Interviewer: What is the target?

Designer: SufE, an iron-sulfur metabolism protein from Eggerthellaceae. The binder is a nanobody, numbered sequentially rather than by an antibody scheme. All structures and binding outcomes here come from a model, and none is measured.

Interviewer: The target sequence is: MGNVQKSIAELQDKIVDDFLAIGDPLSQYEYLLEFAASLPKLDAQNKIDENLVEGCQSRVWLILECKNDRLSLTADSDTLIVRGILNLLIEILDGQSCSEVAAADLYFLREANLMMTFNEARRKGIGSAIASIKAYAASQTNLG

The starting nanobody is: EVQLVESGGGLVQAGGSLRLSCVASGIDIRRSAYAWYRQPPGNERDWVATIIFKHTKYADSVKGRFTVSRDNAKNTLYLQMNSLEPEDTATYYCWDRRNDIWGQGTLVTVSS

Predicted starting complex, target first:
């Protein structure tokens, strides 16, 4: 098998190593903004309340699909730095097994110190987005 | 598809300079970490330099002589090699650490 999907853990470790190699918090924040800038904008027709994550101070839209046990994750936000986090989540989770997403611990947020720059409300909102992704993925793994 | 293509290798006399290029396609170089490695004839691949965002690091053997940089508009990484020594003779590879993709390599030969 020449086409090996990197695991959720491996992808997180690479992100953590990159952010830790940068070192200083200001440069880490600026690097996160590169991810924010490169996140494709969601089409206006998909920026609807049905796609909004509940409990977020920022508006966060998620579009989730699970086909053949593979997660498709698309996201957007009206908040620049949240877009950065969403893009990292996509890099880690898009195309992964839905059962593995449901079980995943997303420790990269802690280990790369990404949450240190956010206030309490923004931390809670990001947590809600992650919980929504994992709950969706879990709902797809037991359909029989 | 992500691809990396190195170029700029060749024969150079000791004390000379070369600039290697690594052109990336299928990925935005701004969002990944890149490294240059070299493989001297008959030896293992050795780390030379790393660039991630604004941060660069160098192996002690090349520090002060080699500079890694990038041109985001051309999606290209560079390795500027100055004050070359015969011990710098190797095939030079660029590596995208995030995607685990290697280029094909470019040969640098430094003659006495």
């Amino acid at each position: 098998m020449g086409n090996v999907q990197k695991s959720i853990a491996e992808l997180q470790d690479k992100i953590v190593d990159d952010f830790l190699a940068i070192g200083d918090p200001l440069s880490q924040y600026e690097y996160l903004l590169e991810f924010a800038a490169s996140l494709p904008k969601l089409d206006a027709q998909n920026k609807i309340d049905e796609n909004l994550v509940e409990g977020c101070q920022s508006r966060v839209w998620l579009i989730l699909e699970c086909k053949n046990d593979r997660l498709s994750l698309t996201a957007d936000s009206d908040t620049l730095i949240v877009r950065g986090i969403l893009n990292l989540l996509i890099e880690i989770l898009d195309g992964q097994s839905c059962s593995e997403v449901a079980a995943a611990d997303l420790y990269f947020l802690r280990e790369a110190n990404l949450m240190m720059t956010f206030n309490e409300a923004r931390r809670k909102g990001i947590g809600s987005a992650i919980a929504s992704i994992k709950a969706y993925a879990a709902s797809q793994t037991n359909l029989g | 598809e992500v691809q990396l293509v190195e170029s700029g290798g060749g024969l150079v006399q000791a004390g000379g300079s070369l600039r290697l290029s690594c052109v990336a396609s299928g990925i935005d170089i701004r969002r990944s970490a890149y490294a240059w490695y070299r493989q001297p004839p008959g030896n293992e691949r050795d780390w030379v330099a790393t660039i991630i965002f604004k941060h660069t690091k160098y192996a002690d053997s090349v520090k002060g002589r080699f500079t890694v940089s990038r041109d985001n508009a051309k999606n290209t990484l560079y390795l500027q090699m100055n004050s070359l020594e015969p011990e710098d003779t190797a095939t030079y590879y660029c590596w995208d650490r995030r995607n685990d993709i290697w280029g094909q390599g470019t040969l640098v030969t430094v003659s006495s």

Where is the site?

Designer: Mostly on the target's helices. Acidic Asp17, Asp18, Glu30, Glu34 and Glu91 accompany Lys14 and the less polar Ile22, Tyr31 and Phe35. The nanobody meets them with all three CDR loops.

Interviewer: What does the first trial, p.Ala33Asn in CDR1, do?

Designer: Computed binding goes up. Alanine only grazes the target's Asp18, whereas asparagine's amide hydrogen-bonds to both Asp18 and Tyr31. That probably outweighs the contacts the binder's Arg31 loses. This becomes the running best.

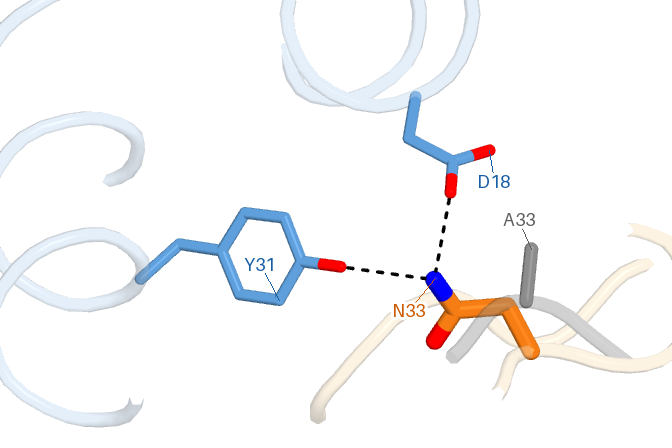
The p.Ala33Asn change beside target Asp18 and Tyr31, with the old side chain gray, the new one orange and target residues blue. In every panel, a dashed line is a polar contact in that particular model; the discussion ignores those that don't recur across predictions.

Interviewer: And p.Arg97Tyr, in CDR3?

Designer: It is far less likely to bind, by the model, which cannot place it reliably. Arginine has a salt bridge to the target's Asp18 and a backbone hydrogen bond to Lys14. Losing that charge may be too costly in this background.

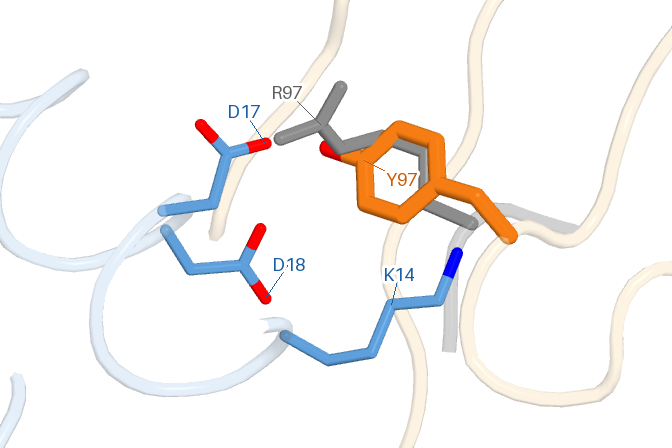
The p.Arg97Tyr variant laid onto the earlier pose, near target Lys14, Asp17 and Asp18.

Interviewer: What about p.Arg30Gly in CDR1?

Designer: Computed binding stays about level. Arginine just brushes the target's Glu34 and glycine makes no lasting contact, so little seems at stake. The running best keeps arginine.

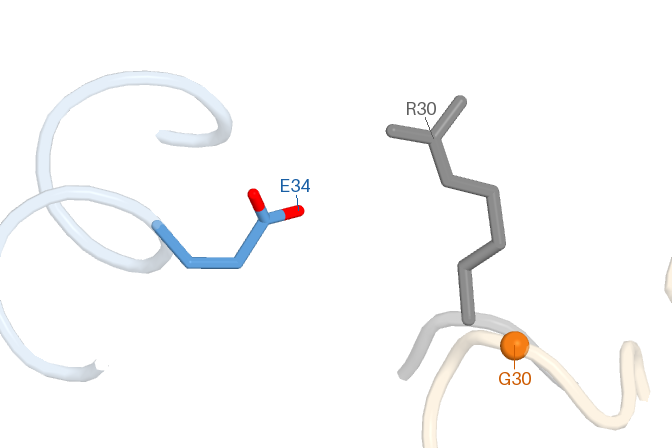
The p.Arg30Gly change near target Glu34.

Interviewer: How does p.Arg97Ile + p.Arg98Lys fare?

Designer: It is expected to reduce affinity sharply, and no dependable pose emerges. Both arginines form salt bridges with the target's Asp18, and Arg98 also hydrogen-bonds to its Tyr31. Isoleucine is uncharged and lysine offers fewer hydrogen bonds, so either could be responsible.

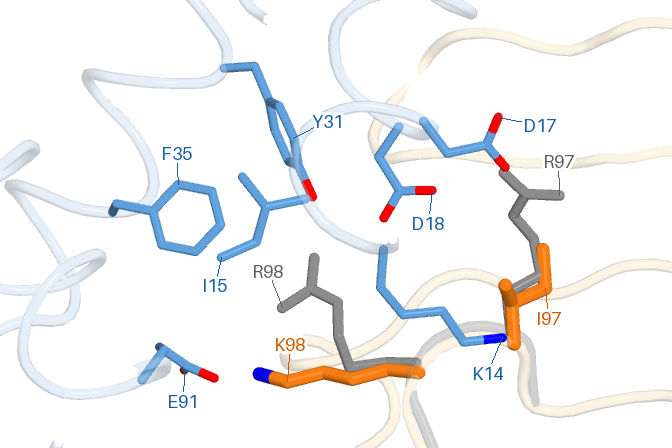
The p.Arg97Ile + p.Arg98Lys variant laid onto the earlier pose, near target Lys14, Asp18, Tyr31 and Glu91.

Interviewer: What happens with p.Arg31Ile + p.Arg97Tyr?

Designer: The pair is predicted to bind more tightly, and both carry forward. Arg31 hardly reaches the target's Glu91, while isoleucine nestles against Glu34, Phe35 and Ser38 and makes a backbone hydrogen bond to Tyr31. The binder's Tyr97 trades the salt bridge for packing on the target's Lys14 and Asp17, plus a hydrogen bond to Asp17. Since tyrosine alone fares badly, Ile31 apparently supplies the support it needs.

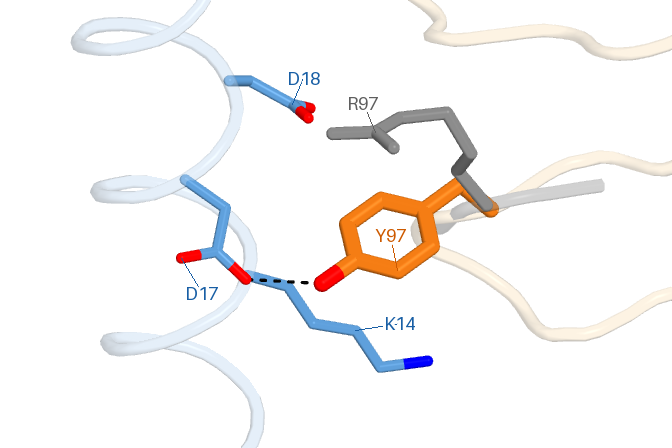
The p.Arg97Tyr change beside target Lys14, Asp17 and Asp18.

Interviewer: And p.His55Val + p.Thr56Ile, in CDR2?

Designer: Computed binding goes down. Valine still rests on the target's Ile22 but cannot make histidine's hydrogen bond to that backbone. Position 56 has no stable contact either way. The binder's Asn33, Ile52 and Tyr97 also each lose a contact, so the cause is unclear.

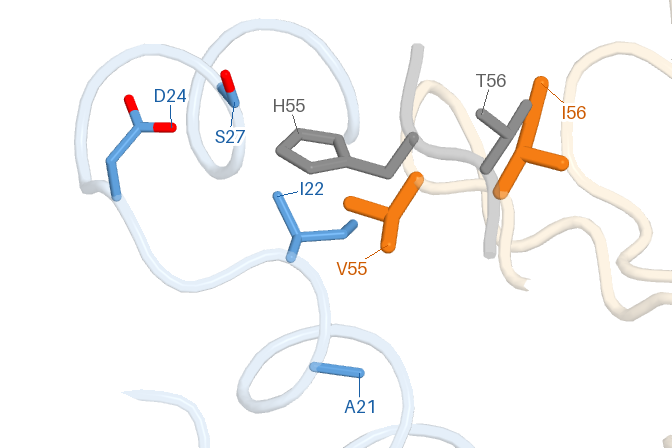
The p.His55Val + p.Thr56Ile changes near target Ala21, Ile22, Asp24 and Ser27.

Interviewer: What comes of p.Asn99Arg in CDR3?

Designer: It is predicted to bind more weakly. Asparagine skims the target's Lys6, and arginine gains a salt bridge to Glu91. But the binder's Asn33, Ile52 and Tyr97 each give up some packing, which may cost more than the bridge earns.

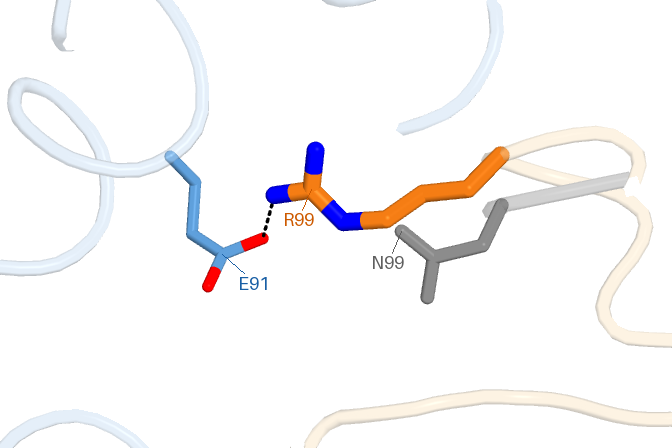
The p.Asn99Arg change beside target Glu91.

Interviewer: What about p.Ile52Asn + p.Arg98Asp?

Designer: Computed binding drops steeply, with no trustworthy pose. Ile52 lies against the target's Asp18, Ile22 and Tyr31, while Arg98 bridges Asp18 and Glu91. One change makes a hydrophobic contact polar and the other puts an acid among acids. Both plausibly hurt.

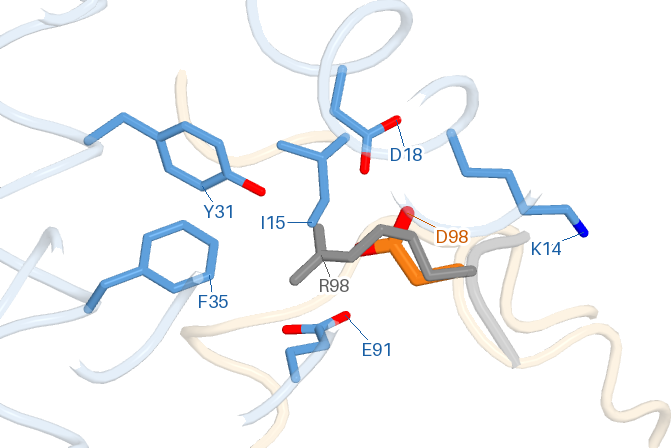
The p.Arg98Asp change laid onto the earlier pose, near target Asp18, Tyr31 and Glu91.

Interviewer: And p.Tyr97Lys + p.Asn99Asp?

Designer: This is expected to reduce affinity. Lysine keeps the backbone bond to the target's Lys14 but loses tyrosine's packing and its hydrogen bond to Asp17. Aspartate, like asparagine, scarcely meets Lys6, so it seems to offer no compensation.

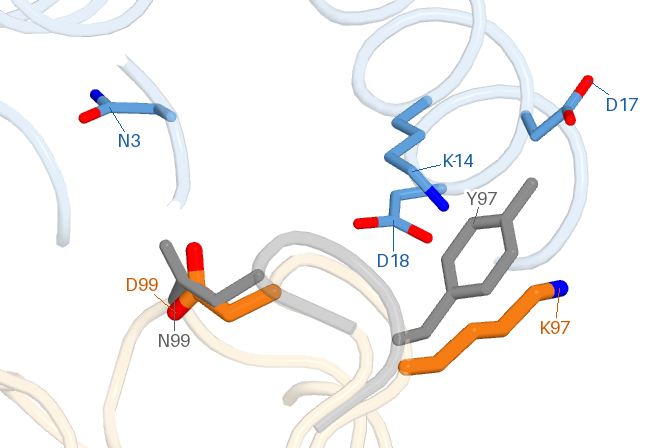
The p.Tyr97Lys + p.Asn99Asp changes near target Asn3, Lys14, Asp17 and Asp18.

Interviewer: How does p.Tyr34Leu + p.Asn99Arg do?

Designer: It is more likely to bind, by the model, and becomes the running best. Arg99 again pairs with the target's Glu91, this time without the packing losses at binder positions 33, 52 and 97. Neither residue at CDR1 position 34 steadily touches the target, so leucine presumably helps indirectly, perhaps through how the loops sit.

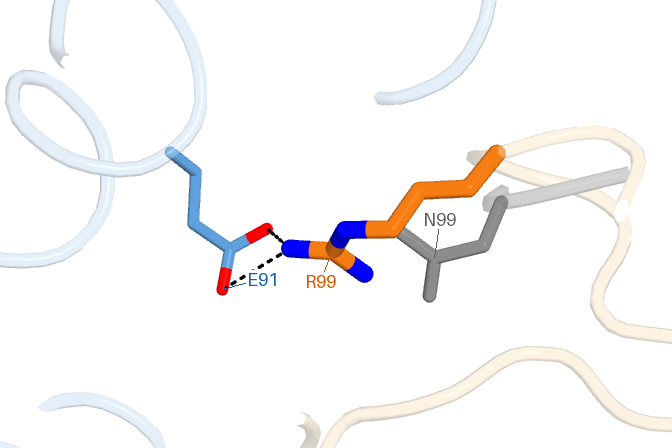
The p.Asn99Arg change near target Glu91.

Interviewer: What does p.Asn33Glu do?

Designer: Computed binding falls. Glutamate gains a salt bridge to the target's Lys14, but replaces a hydrogen bond to Asp18 with a nearby like charge. The binder's Arg98 also loses its bond to the target's Tyr31. A neutral donor seems to suit this spot better.

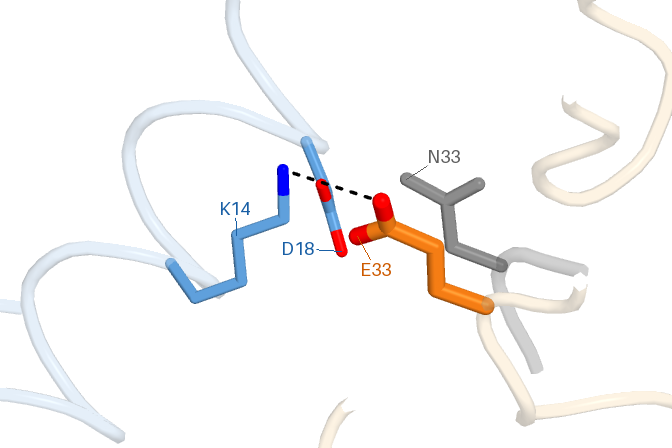
The p.Asn33Glu change beside target Lys14 and Asp18.

Interviewer: And p.Arg30Phe + p.Tyr97Trp?

Designer: The model finds it much less likely to bind and settles on no convincing pose. Arg30 by now forms a salt bridge with the target's Glu34, which phenylalanine cannot, and tryptophan lacks tyrosine's hydroxyl for bonding to Asp17. Their separate effects are unknown.

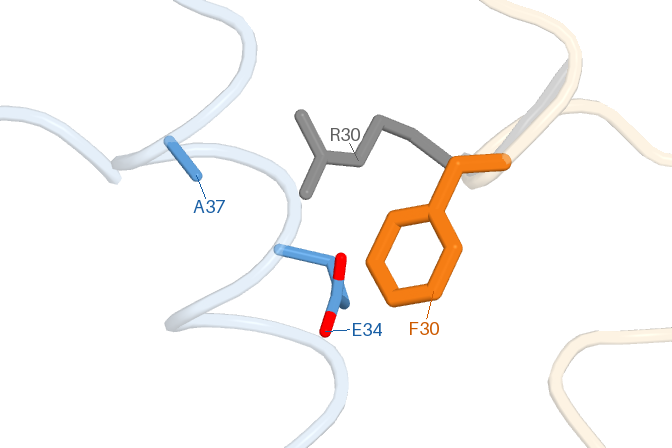
The p.Arg30Phe change laid onto the earlier pose, near target Glu34 and Ala37.

Interviewer: What about p.Ile52Trp in CDR2?

Designer: It is predicted to bind far more weakly. Isoleucine fits against the target's Asp18, Ile22 and Tyr31, but tryptophan holds no consistent contact and the nanobody shifts. The double ring is probably too large.

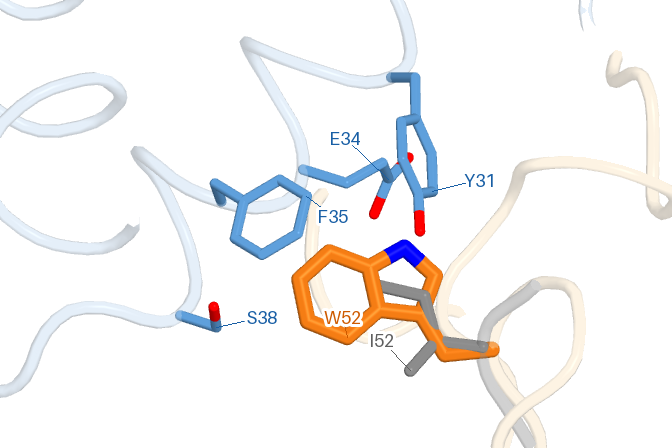
The p.Ile52Trp change near target Tyr31, Glu34, Phe35 and Ser38, with the old binder laid onto the new pose.

Interviewer: And p.Phe53Trp + p.Asp100Arg?

Designer: Computed binding goes down a long way. In CDR2, tryptophan keeps most of phenylalanine's packing but loses the target's Glu34. In CDR3, arginine forfeits aspartate's salt bridge to the target's Lys6. The binder's Lys54 and Tyr97 lose polar contacts too, suggesting a wider disturbance from either change.

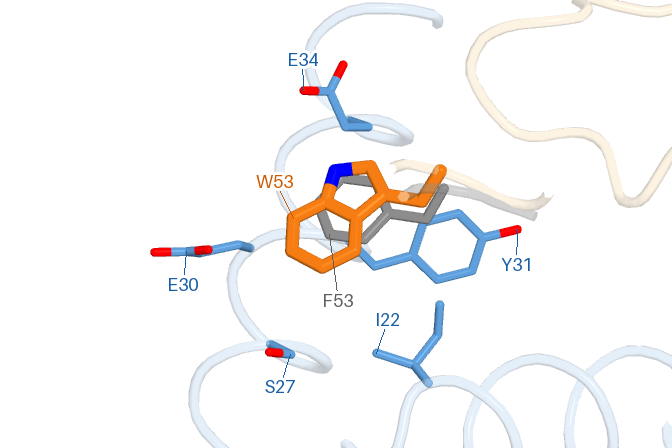
The p.Phe53Trp change beside target Ile22, Ser27, Glu30, Tyr31 and Glu34.

Interviewer: How does p.Phe53Ile + p.Tyr97Arg fare?

Designer: Weaker binding is predicted. The smaller isoleucine no longer reaches the target's Ser27 or Glu34. Arginine forms salt bridges with Asp17 and Asp18, but sits close to the positive Lys14 where tyrosine packs. Lost packing and repulsion may both contribute.

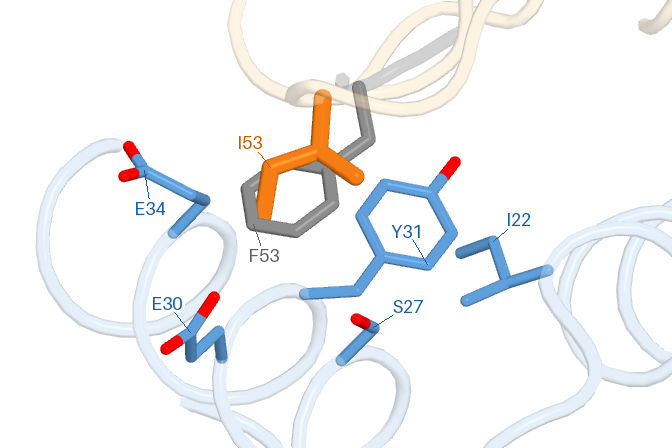
The p.Phe53Ile change beside target Ile22, Ser27, Glu30, Tyr31 and Glu34.

Interviewer: What happens with p.Ile29Val + p.His55Val?

Designer: It is expected to enhance affinity, and both changes join the running best. The contacts don't explain why. CDR1 position 29 has no regular target contact before or after, and Val55 gives up histidine's hydrogen bond, only grazing the target's Ala21 and Ile22. That bond appears dispensable here.

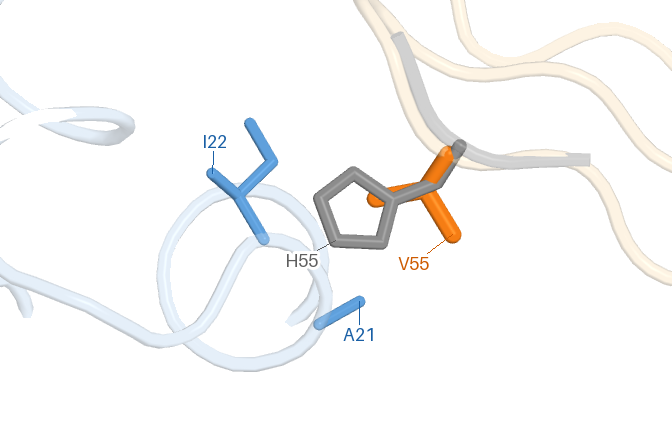
The p.His55Val change near target Ala21 and Ile22.

Interviewer: And p.Ile52Leu + p.Arg99Phe?

Designer: Computed binding goes down sharply, and the nanobody adopts a different pose. Leucine keeps the target's Tyr31 but leaves Asp18 and Ile22 for Glu34. Phenylalanine loses arginine's salt bridge and hydrogen bond to Glu91 and finds no replacement. Either change could drive the move.

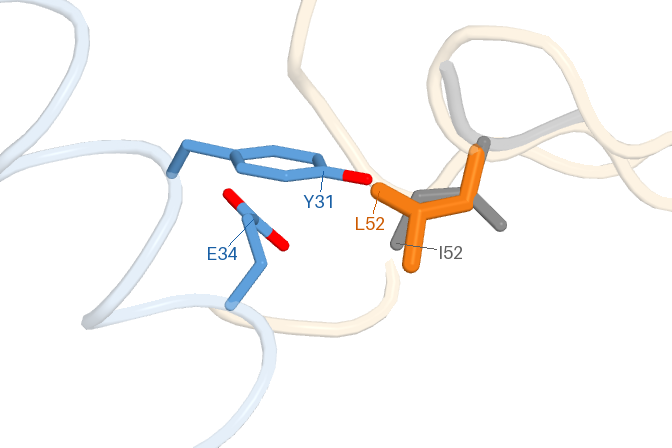
The p.Ile52Leu change near target Tyr31 and Glu34, with the old binder laid onto the new pose.

Interviewer: Which design is best overall?

Designer: The one carrying p.Ile29Val + p.Arg31Ile + p.Ala33Asn + p.Tyr34Leu + p.His55Val + p.Arg97Tyr + p.Asn99Arg. It is predicted to bind far more tightly than the start, with a confidently modelled interface.

Its sequence is: EVQLVESGGGLVQAGGSLRLSCVASGIDVRISNLAWYRQPPGNERDWVATIIFKVTKYADSVKGRFTVSRDNAKNTLYLQMNSLEPEDTATYYCWDYRRDIWGQGTLVTVSS

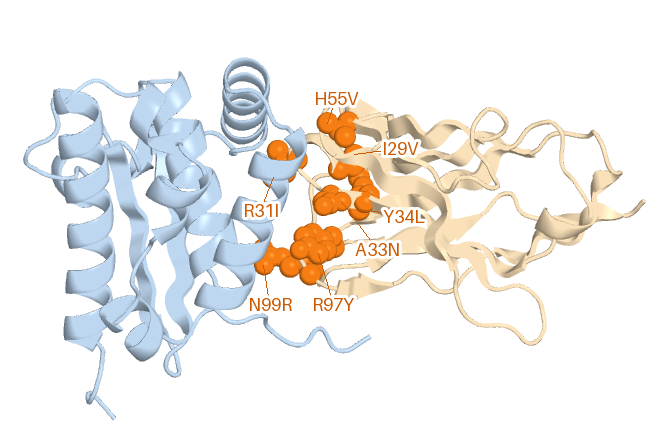
The final complex, target pale blue and binder pale orange, with side chains that differ from the start as orange spheres.

Interviewer: So what does this target want from a binder?

Designer: The predictions favor a hydrophobic center with matched charges around it. The binder's Ile31 covers the target's Glu34, Phe35 and Ser38, while its Ile52 and Phe53 pack on the target's Ile22 and Tyr31. Neutral Asn33 hydrogen-bonds to the target's Asp18. Tyr97, given Ile31, suits the target's Lys14 and Asp17.

For charges, they favor binder Arg98 against Asp18 and Glu91, Arg99 against Glu91 when Leu34 is present, Lys54 against Glu30, and Asp100 against Lys6. They disfavor acids near the target's Asp18, tryptophan at binder position 52, and combinations that replace Phe53 or Arg98. They also warn against counting on a new salt bridge when it costs packing or brings like charges together.